Edits to an antibody Fv against BRCA1-associated RING domain protein 1

The target was BRCA1-associated RING domain protein 1 from Geodia barretti: MQCQQWCNTRPALSRLIQLLSCPLCDSLMSDPCVLNNCNHHFCRRCIEWSISEKQASCPICLLPAWAKDVKSDRQIGTVIGCVSSMDSHILQGDDMEVLFLIL

The starting Fv, with heavy (H:) and light (L:) chains each numbered sequentially, was: VH: QVQLQQSGAELVRPGTSVKISCKASGYNFTSRAMGWVKQRPGHGLEWIGDIEPNNGDTNYNEKFKGKATLTADTSSSTAYMQLSSLTSEDSAVYFCATRFLALSYWGQGTTLTVSS VL: DIQMTQSSSSFSVSLGDRTTITCKASEDIKSELAWFQQKPGNAPRLLISGNNRLKTGVPSRFSGSGSGKDYTLSITSLQTEDVATYYCQQHKSPPFTFGGGTKLEIK

Co-folded model of the target and the binder:
């Protein structure tokens, strides 16, 4: 039997990564931003492109949104950085002690 | 997690119609378009069309207008594709897939065999 | 309609090598390009959208590059699980056309 160190951690991490993924590109958010009025999150480039090239609204809830409503979320950015580091080390097979050092 | 479960394989005669279902779970069904893709050996992948479940708007590849009809039932979170006037050219694997920008999550595929 | 061309239908690569797959659009698609991986018996799997946006859960050895009409999927350090057929698709304007596919084989 393998997977002793990470069996329960990998499914939880996978779900967290999905929750932190941009609904426009389906990737872990890069430069995460929030729309002021609805609190939905996107990559900055994705939401800015959507507002400028598709329509001036939230892609999830359709509330009006303009470029000025796009606000960086640095706290979520930090969380995404930690999650991305954990995912990389788990894929490489690093043990829990290494993970503690980098988080 | 996003899952798309398609209806099972179909074996039908030419000239009939078939309706393939795609049941969605793990996300807000109306937040993404549902796309449909045809795959035949030697012909690669062909985009058939999309449906927006929130309002029923469709956009078809001209090649499939009159052949495919896309519908969605928000109460059951299920998208449908009906194929009419079937010929042997319609024998293929058909996929549903969610789309906001790209086809992000795919169903398992439904094999359709049109045989005389 | 925007035509998408993958000039190589197949080629053989060694494990651990870097490999590239090319895709050419008949007109400028403004980096609105996706890459898919398909193994026999399975549905396609999205790898990359917007030319360079790696889908969550896809290994970082995959990357996309290019602009305008010319796009490339790169796989660094090829693994056995990367043996598959790869398709590009433009998502700029309907009909959202696919390339013809490129099959990777191990030497």
């Amino acid at each position: 039997m393998q997977c002793q160190q990470w069996c329960n951690t990998r499914p939880a991490l996978s779900r967290l990564i999905q929750l932190l993924s941009c609904p426009l590109c389906d990737s872990l958010m890069s430069d995460p931003c929030v729309l002021n009025n609805c609190n939905h999150h996107f990559c900055r480039r994705c939401i800015e492109w959507s507002i400028s090239e598709k329509q001036a609204s939230c892609p999830i809830c359709l509330l009006p949104a303009w470029a000025k409503d796009v606000k960086s979320d640095r706290q979520i950015g930090t969380v995404i950085g930690c999650v991305s580091s954990m995912d990389s080390h788990i894929l490489q097979g690093d043990d829990m002690e290494v993970l503690f050092l980098i988080l | 997690q996003v899952q798309l479960q398609q209806s099972g394989a179909e074996l039908v005669r030419p000239g009939t119609s078939v309706k393939i279902s795609c049941k969605a779970s793990g996300y807000n069904f109306t937040s993404r378009a549902m796309g449909w893709v045809k795959q035949r050996p030697g012909h690669g992948l062909e985009w058939i069309g999309d449906i927006e479940p929130n309002n029923g708007d469709t956009n078809y590849n001209e090649k499939f207008k009159g052949k495919a009809t896309l519908t969605a039932d928000t109460s059951s979170s299920t998208a449908y594709m009906q194929l009419s006037s079937l010929t042997s050219e319609d024998s293929a694997v058909y996929f549903c897939a969610t789309r906001f920008l790209a086809l992000s999550y795919w169903g398992q595929g439904t094999t359709l065999t049109v045989s005389s | 309609d925007i035509q998408m061309t993958q000039s190589s239908s197949s080629f053989s690569v060694s494990l651990g090598d870097r490999t590239t797959i090319t895709c050419k659009a008949s007109e400028d698609i403004k980096s609105e390009l996706a890459w898919f991986q398909q193994k026999p018996g399975n549905a396609p799997r999205l790898l990359i959208s917007g030319n360079n946006r790696l889908k969550t859960g896809v290994p970082s050895r995959f990357s996309g590059s290019g602009s305008g009409k010319d796009y490339t999927l790169s796989i660094t350090s090829l693994q056995t699980e990367d043996v598959a057929t790869y398709y590009c698709q433009q998502h700029k304007s309907p009909p959202f056309t696919f390339g013809g596919g490129t099959k990777l084989e191990i030497k």

All structures were predicted, and all binding outcomes were computed from their interfaces rather than measured.

The first candidate was L:Thr56Phe, in CDR-L2. The threonine packed against target Ile17 and hydrogen-bonded to Ser21 and, backbone to backbone, to Asp26 (unprefixed residues belong to the target). Following the edit, predicted binding improved, and this became the template for further edits. The phenylalanine kept the backbone bond and lay against Gln18, Ser21 and Asp26, while H:Asn28 gained a bond to the Pro59 backbone. Broader packing probably outweighed the lost serine bond.

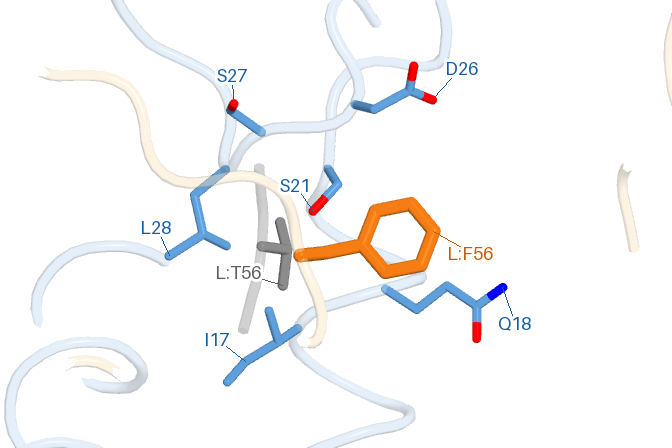
L:Thr56Phe near Ile17, Gln18, Ser21 and Asp26, with the old side chain gray, the new one orange and target residues blue. The close-ups each come from a single predicted structure, whose polar contacts are dashed; only those that persist from model to model count as bonds in the text.

H:Phe100Val altered a CDR-H3 ring that contacted Leu24, Cys46, Trp49, Ser50 and Lys54. If introduced, it was predicted to weaken binding. The pose shifted and valine packed only on Pro23, apparently too small to span the same surface.

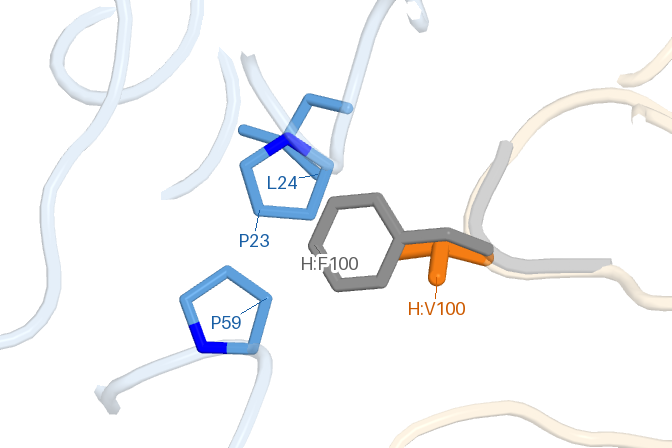
H:Phe100Val with Pro23, Leu24 and Pro59, the old binder laid onto the new pose.

L:Leu54Phe changed a CDR-L2 residue whose backbone bonded to Ser27. With it in place, the binder underperformed the template in the prediction. The bond persisted and the ring added nothing, so the contacts left the decline unexplained.

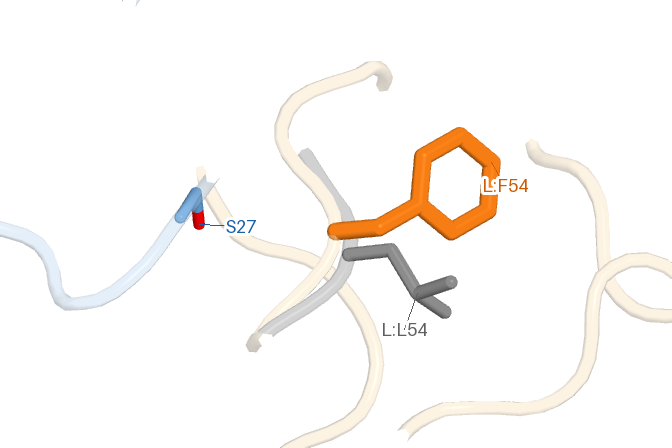
L:Leu54Phe beside Ser27.

H:Asn28Leu/L:Arg53Asp replaced the CDR-H1 asparagine bonded to the Pro59 backbone and an arginine that packed against and bonded to Ser27. The computed verdict was far worse. No reliable pose emerged, and either the lost asparagine bond or the charge reversal could have been responsible.

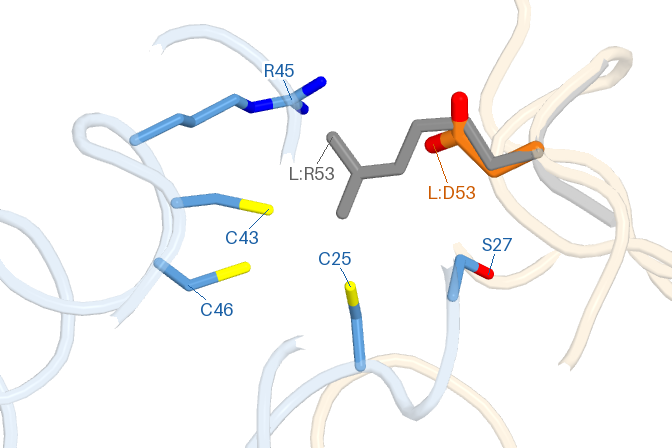
L:Arg53Asp with Ser27, Cys43 and Arg45, the variant laid onto the earlier pose.

H:Arg32Gln/H:Phe100Trp changed the central ring together with a CDR-H1 arginine that formed a salt bridge with Asp26 and bonded to the Pro23 backbone. The prediction suggested much poorer binding. The complex could not be modelled confidently; glutamine cannot form the salt bridge, and tryptophan may have been too bulky.

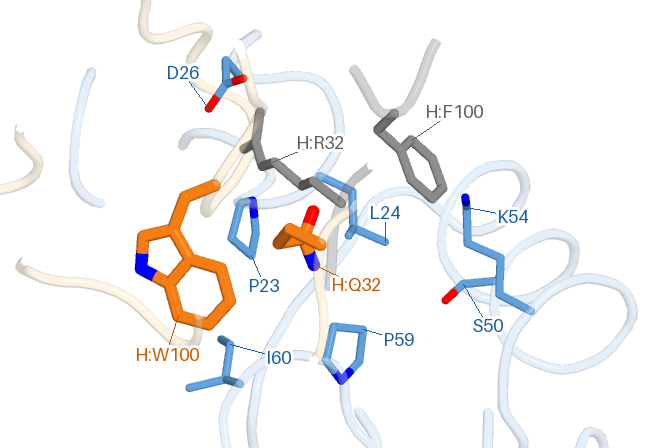
H:Arg32Gln/H:Phe100Trp with Pro23, Leu24, Asp26 and Lys54, the variant laid onto the earlier pose.

L:Phe56Tyr added a hydroxyl to the ring lying against Gln18, Ser21 and Asp26. Following this edit, modelled binding was impaired. The tyrosine kept the backbone bond but moved onto Ile17, Ser27 and Leu28 and bonded to Asp87. The pose shifted, and CDR-H1 lost contacts with Pro23 and Pro59, perhaps the price of satisfying the hydroxyl.

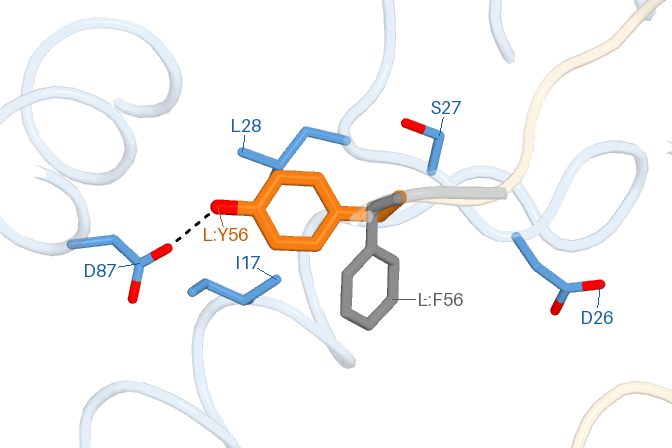
L:Phe56Tyr with Ile17, Ser27, Leu28 and Asp87, the old binder laid onto the new pose.

H:Glu52Asp/H:Tyr105Asp shortened a CDR-H2 glutamate paired with Lys54 and replaced a CDR-H3 tyrosine that packed on and bonded to Asp26. Together they were expected to weaken binding greatly. The pose was uncertain. A carboxylate beside Asp26 was probably repulsive, though the shorter reach toward Lys54 may also have mattered.

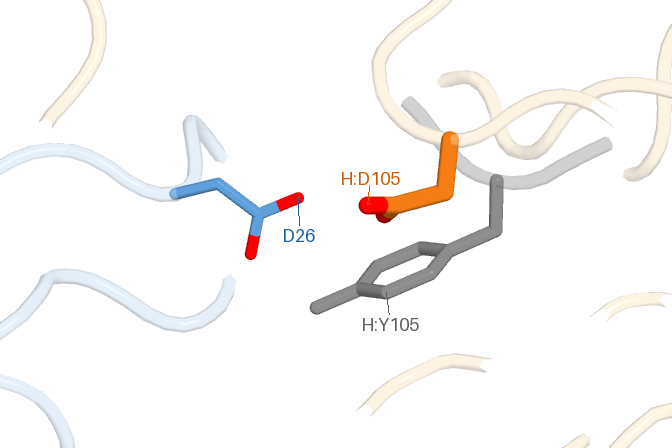
H:Tyr105Asp beside Asp26.

H:Phe100Leu/L:Ser49Tyr replaced the ring between Leu24 and Trp49 and enlarged a framework serine that grazed Cys25 and Ser27. With both in place, the binder fell far below the template in predicted binding. No dependable pose was found, possibly because leucine underfilled one site or tyrosine crowded the other.

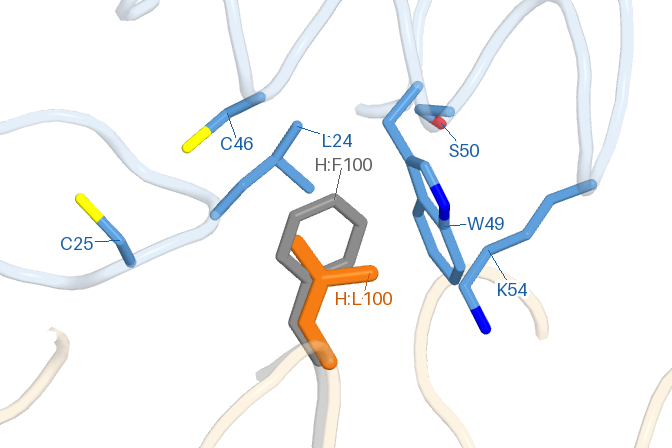
H:Phe100Leu with Leu24, Cys46 and Trp49, the variant laid onto the earlier pose.

H:Ser104Arg exchanged a CDR-H3 serine that hydrogen-bonded to Asp26. The computed call was worse, although arginine formed a salt bridge with Asp26 and L:Lys55 gained bonds to Cys25 and Ser27. H:Ser31 lost its packing on Pro59. With H:Arg32 already paired to Asp26, another bulky cation may have offered little.

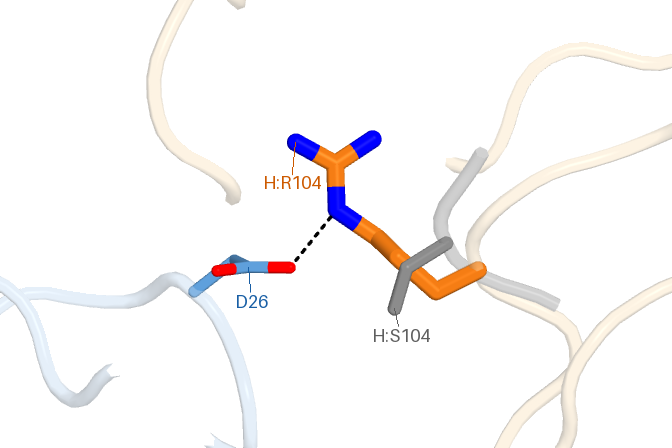
H:Ser104Arg beside Asp26.

H:Leu101Phe enlarged a CDR-H3 residue that only brushed Cys25. This candidate plausibly bound better, according to the prediction, and became the template. The ring packed against Arg45 and Trp49, helical residues whose guanidinium and indole groups both make good partners for an aromatic side chain. It probably filled space that leucine had left unused.

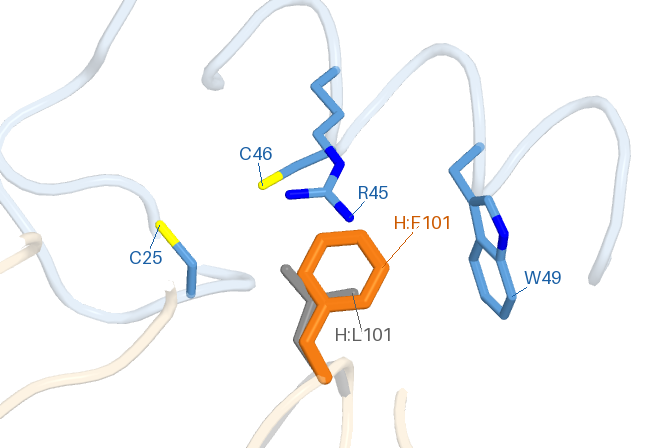
H:Leu101Phe with Cys25, Arg45, Cys46 and Trp49.

H:Arg32Lys/L:Leu54Arg changed the arginine contacting Pro23, Leu24 and Asp26, and the leucine backbone-bonded to Ser27. Following these edits, predicted binding improved, and both entered the template. Lysine kept the arginine's contacts and added a bond to the Leu24 backbone; L:Arg54 simply retained the Ser27 bond, and H:Tyr105 lost its bond to Asp26. The ammonium group may have fitted this loop well, but neither edit was tested alone.

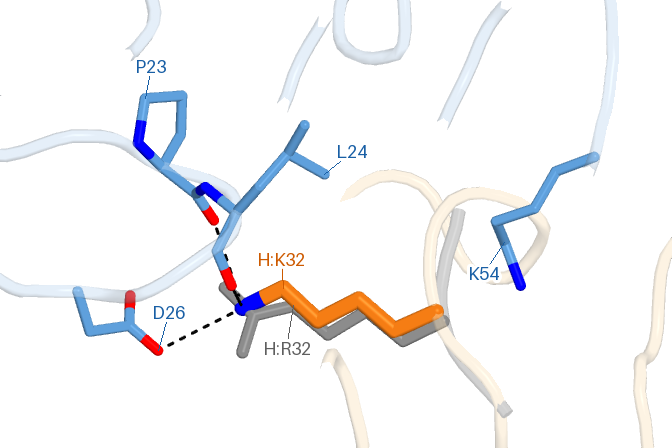
H:Arg32Lys with Pro23, Leu24, Asp26 and Lys54.

H:Asn54Tyr/H:Tyr105Asn replaced a CDR-H2 asparagine bonded to the Lys54 backbone and the tyrosine resting on Asp26. If combined, they were predicted to weaken binding sharply. No trustworthy pose resulted. Losing either the compact hydrogen-bonding group or the ring's packing could have contributed.

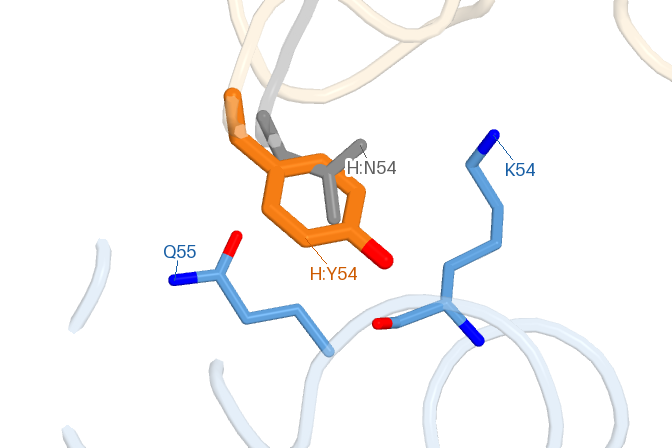
H:Asn54Tyr with Lys54 and Gln55, the variant laid onto the earlier pose.

L:Lys55His altered a CDR-L2 lysine that lay against Asp26. With histidine in place, the modelled binder greatly underperformed the template. Histidine still packed on Asp26 and bonded to its backbone, but contacts with Ser21, Lys54 and Leu62 disappeared elsewhere. Being largely neutral, it probably complemented the aspartate less well.

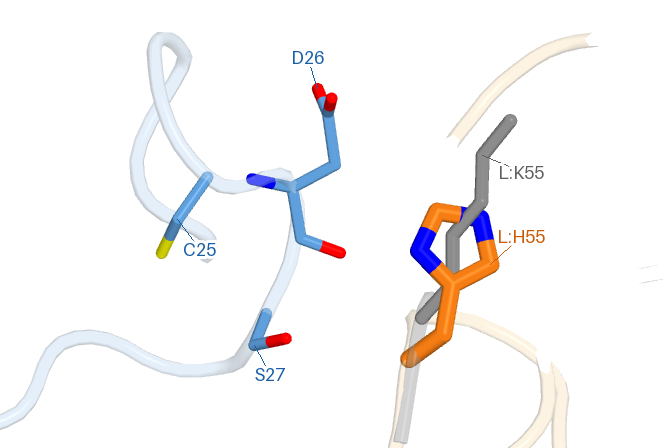
L:Lys55His with Cys25, Asp26 and Ser27.

H:Ala33Ile/L:Glu32Leu changed a CDR-H1 alanine at the fringe of Lys54 and a CDR-L1 glutamate paired with Arg45. The predicted result was far worse. Isoleucine gained nothing, leucine made no stable contact, and two contacts with Lys54 and the H:Lys32 bond to Leu24 were lost. The missing salt bridge and crowding by isoleucine were both possible causes.

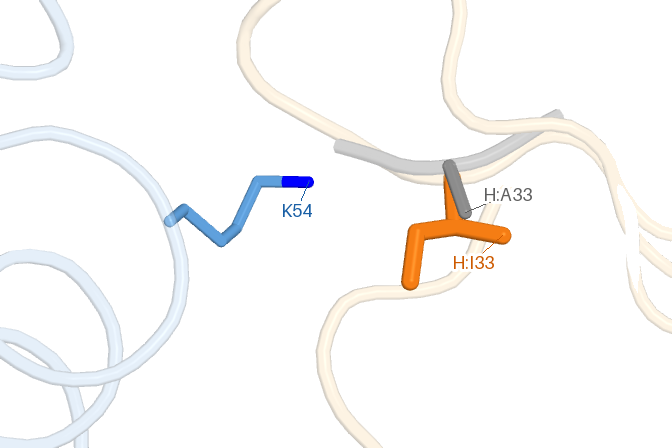
H:Ala33Ile beside Lys54.

L:Arg53Pro replaced the arginine that packed on Ser27 and now bonded to the Leu28 backbone. The model indicated much weaker binding. Proline held no lasting contact, and neighbouring L:Arg54 lost its backbone bond to Ser27, suggesting that the rigid residue had also distorted CDR-L2.

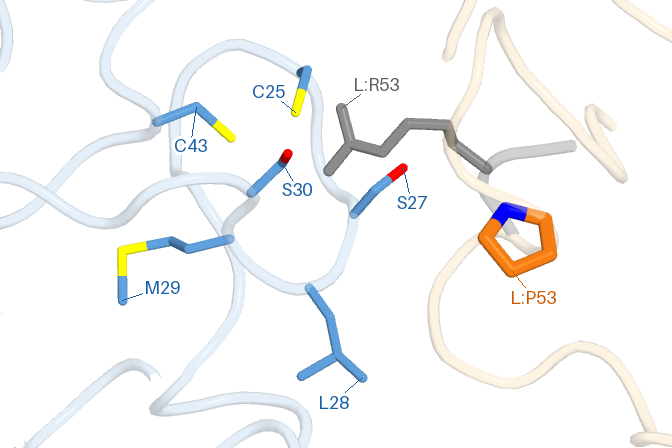
L:Arg53Pro with Ser27, Leu28 and Met29.

H:Lys32Met removed the charge that paired with Asp26 and bonded to the Pro23 and Leu24 backbones. Following the edit, computed binding declined. Methionine kept only the packing on Leu24, and H:Ser104 lost its bond to Asp26, although H:Tyr105 regained one. A similar shape was apparently insufficient without the cationic tip.

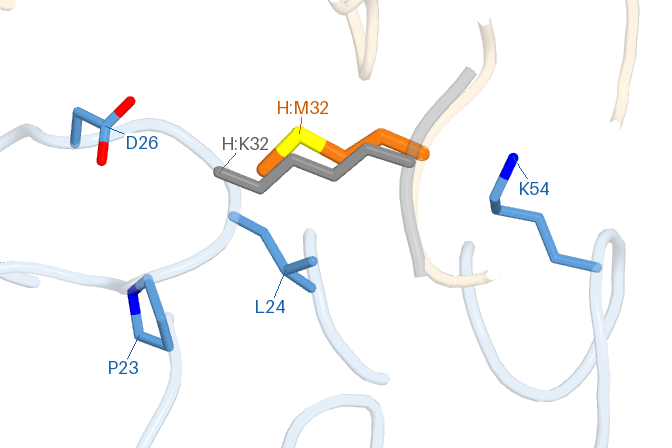
H:Lys32Met with Pro23, Leu24 and Asp26.

H:Phe100Gln/L:Phe56Gln replaced the ring between Leu24 and Trp49 and the ring against Gln18, Ser21 and Asp26. If both were introduced, binding was expected to weaken. H:Gln100 reached only Leu24 and Cys25, whereas L:Gln56 kept the backbone bond and its packing on Gln18 and Ser21. Reduced aromatic packing was a likely cause, though the two effects could not be separated.

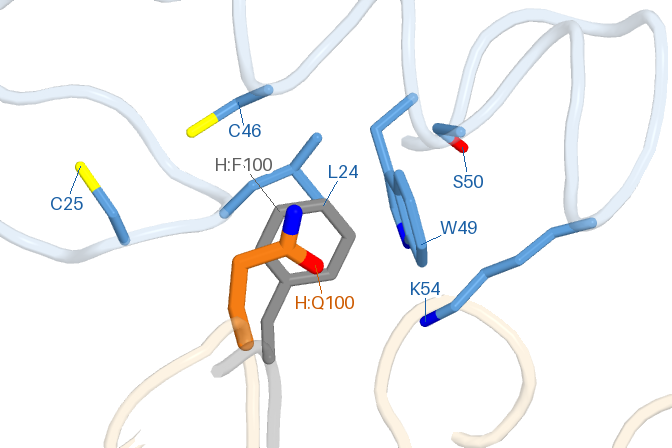
H:Phe100Gln with Leu24, Cys25, Cys46 and Trp49.

The best design carried H:Arg32Lys/H:Leu101Phe/L:Leu54Arg/L:Thr56Phe. It had a confidently modelled interface and was predicted to bind far better than the starting Fv: VH: QVQLQQSGAELVRPGTSVKISCKASGYNFTSKAMGWVKQRPGHGLEWIGDIEPNNGDTNYNEKFKGKATLTADTSSSTAYMQLSSLTSEDSAVYFCATRFFALSYWGQGTTLTVSS VL: DIQMTQSSSSFSVSLGDRTTITCKASEDIKSELAWFQQKPGNAPRLLISGNNRRKFGVPSRFSGSGSGKDYTLSITSLQTEDVATYYCQQHKSPPFTFGGGTKLEIK

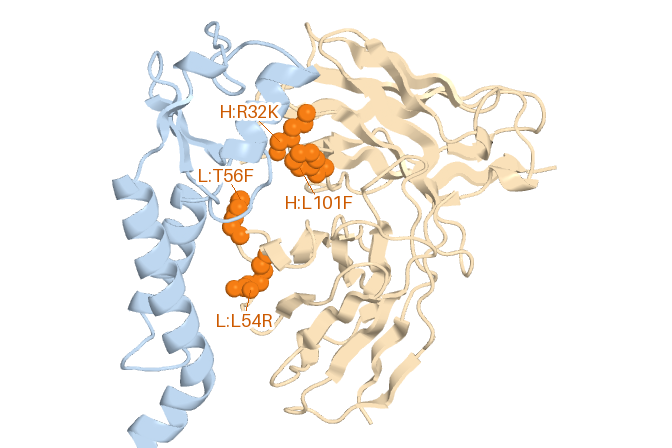
The final complex, with the target pale blue, the binder pale orange and the side chains differing from the start as orange spheres.

Overall, the predictions favored a binder that gripped the Pro23 to Leu28 loop with polar contacts and covered the neighbouring helices with phenylalanines. Around Asp26, they favored a cation at H:32, lysine at L:55, a small hydrogen-bond donor at H:104 and tyrosine at H:105. CDR-L2 held the same loop through L:Arg53 and the backbones of L:54 and L:56. Phenylalanine was preferred at H:100 against Leu24 and Trp49, at H:101 against Arg45 and Trp49, and at L:56 against Gln18 and Ser21. At the edges, H:Glu52 and L:Glu32 paired with Lys54 and Arg45, and H:Asn28 and H:Asn54 bonded to the target backbone, although these four were changed only in double edits.

The predictions disfavored neutral replacements for the lysines beside Asp26, arginine at H:104, proline at L:53, phenylalanine at L:54, tyrosine at L:56, and every tested departure from H:Phe100. A new hydrogen bond or salt bridge did not ensure better predicted binding when contacts elsewhere were lost.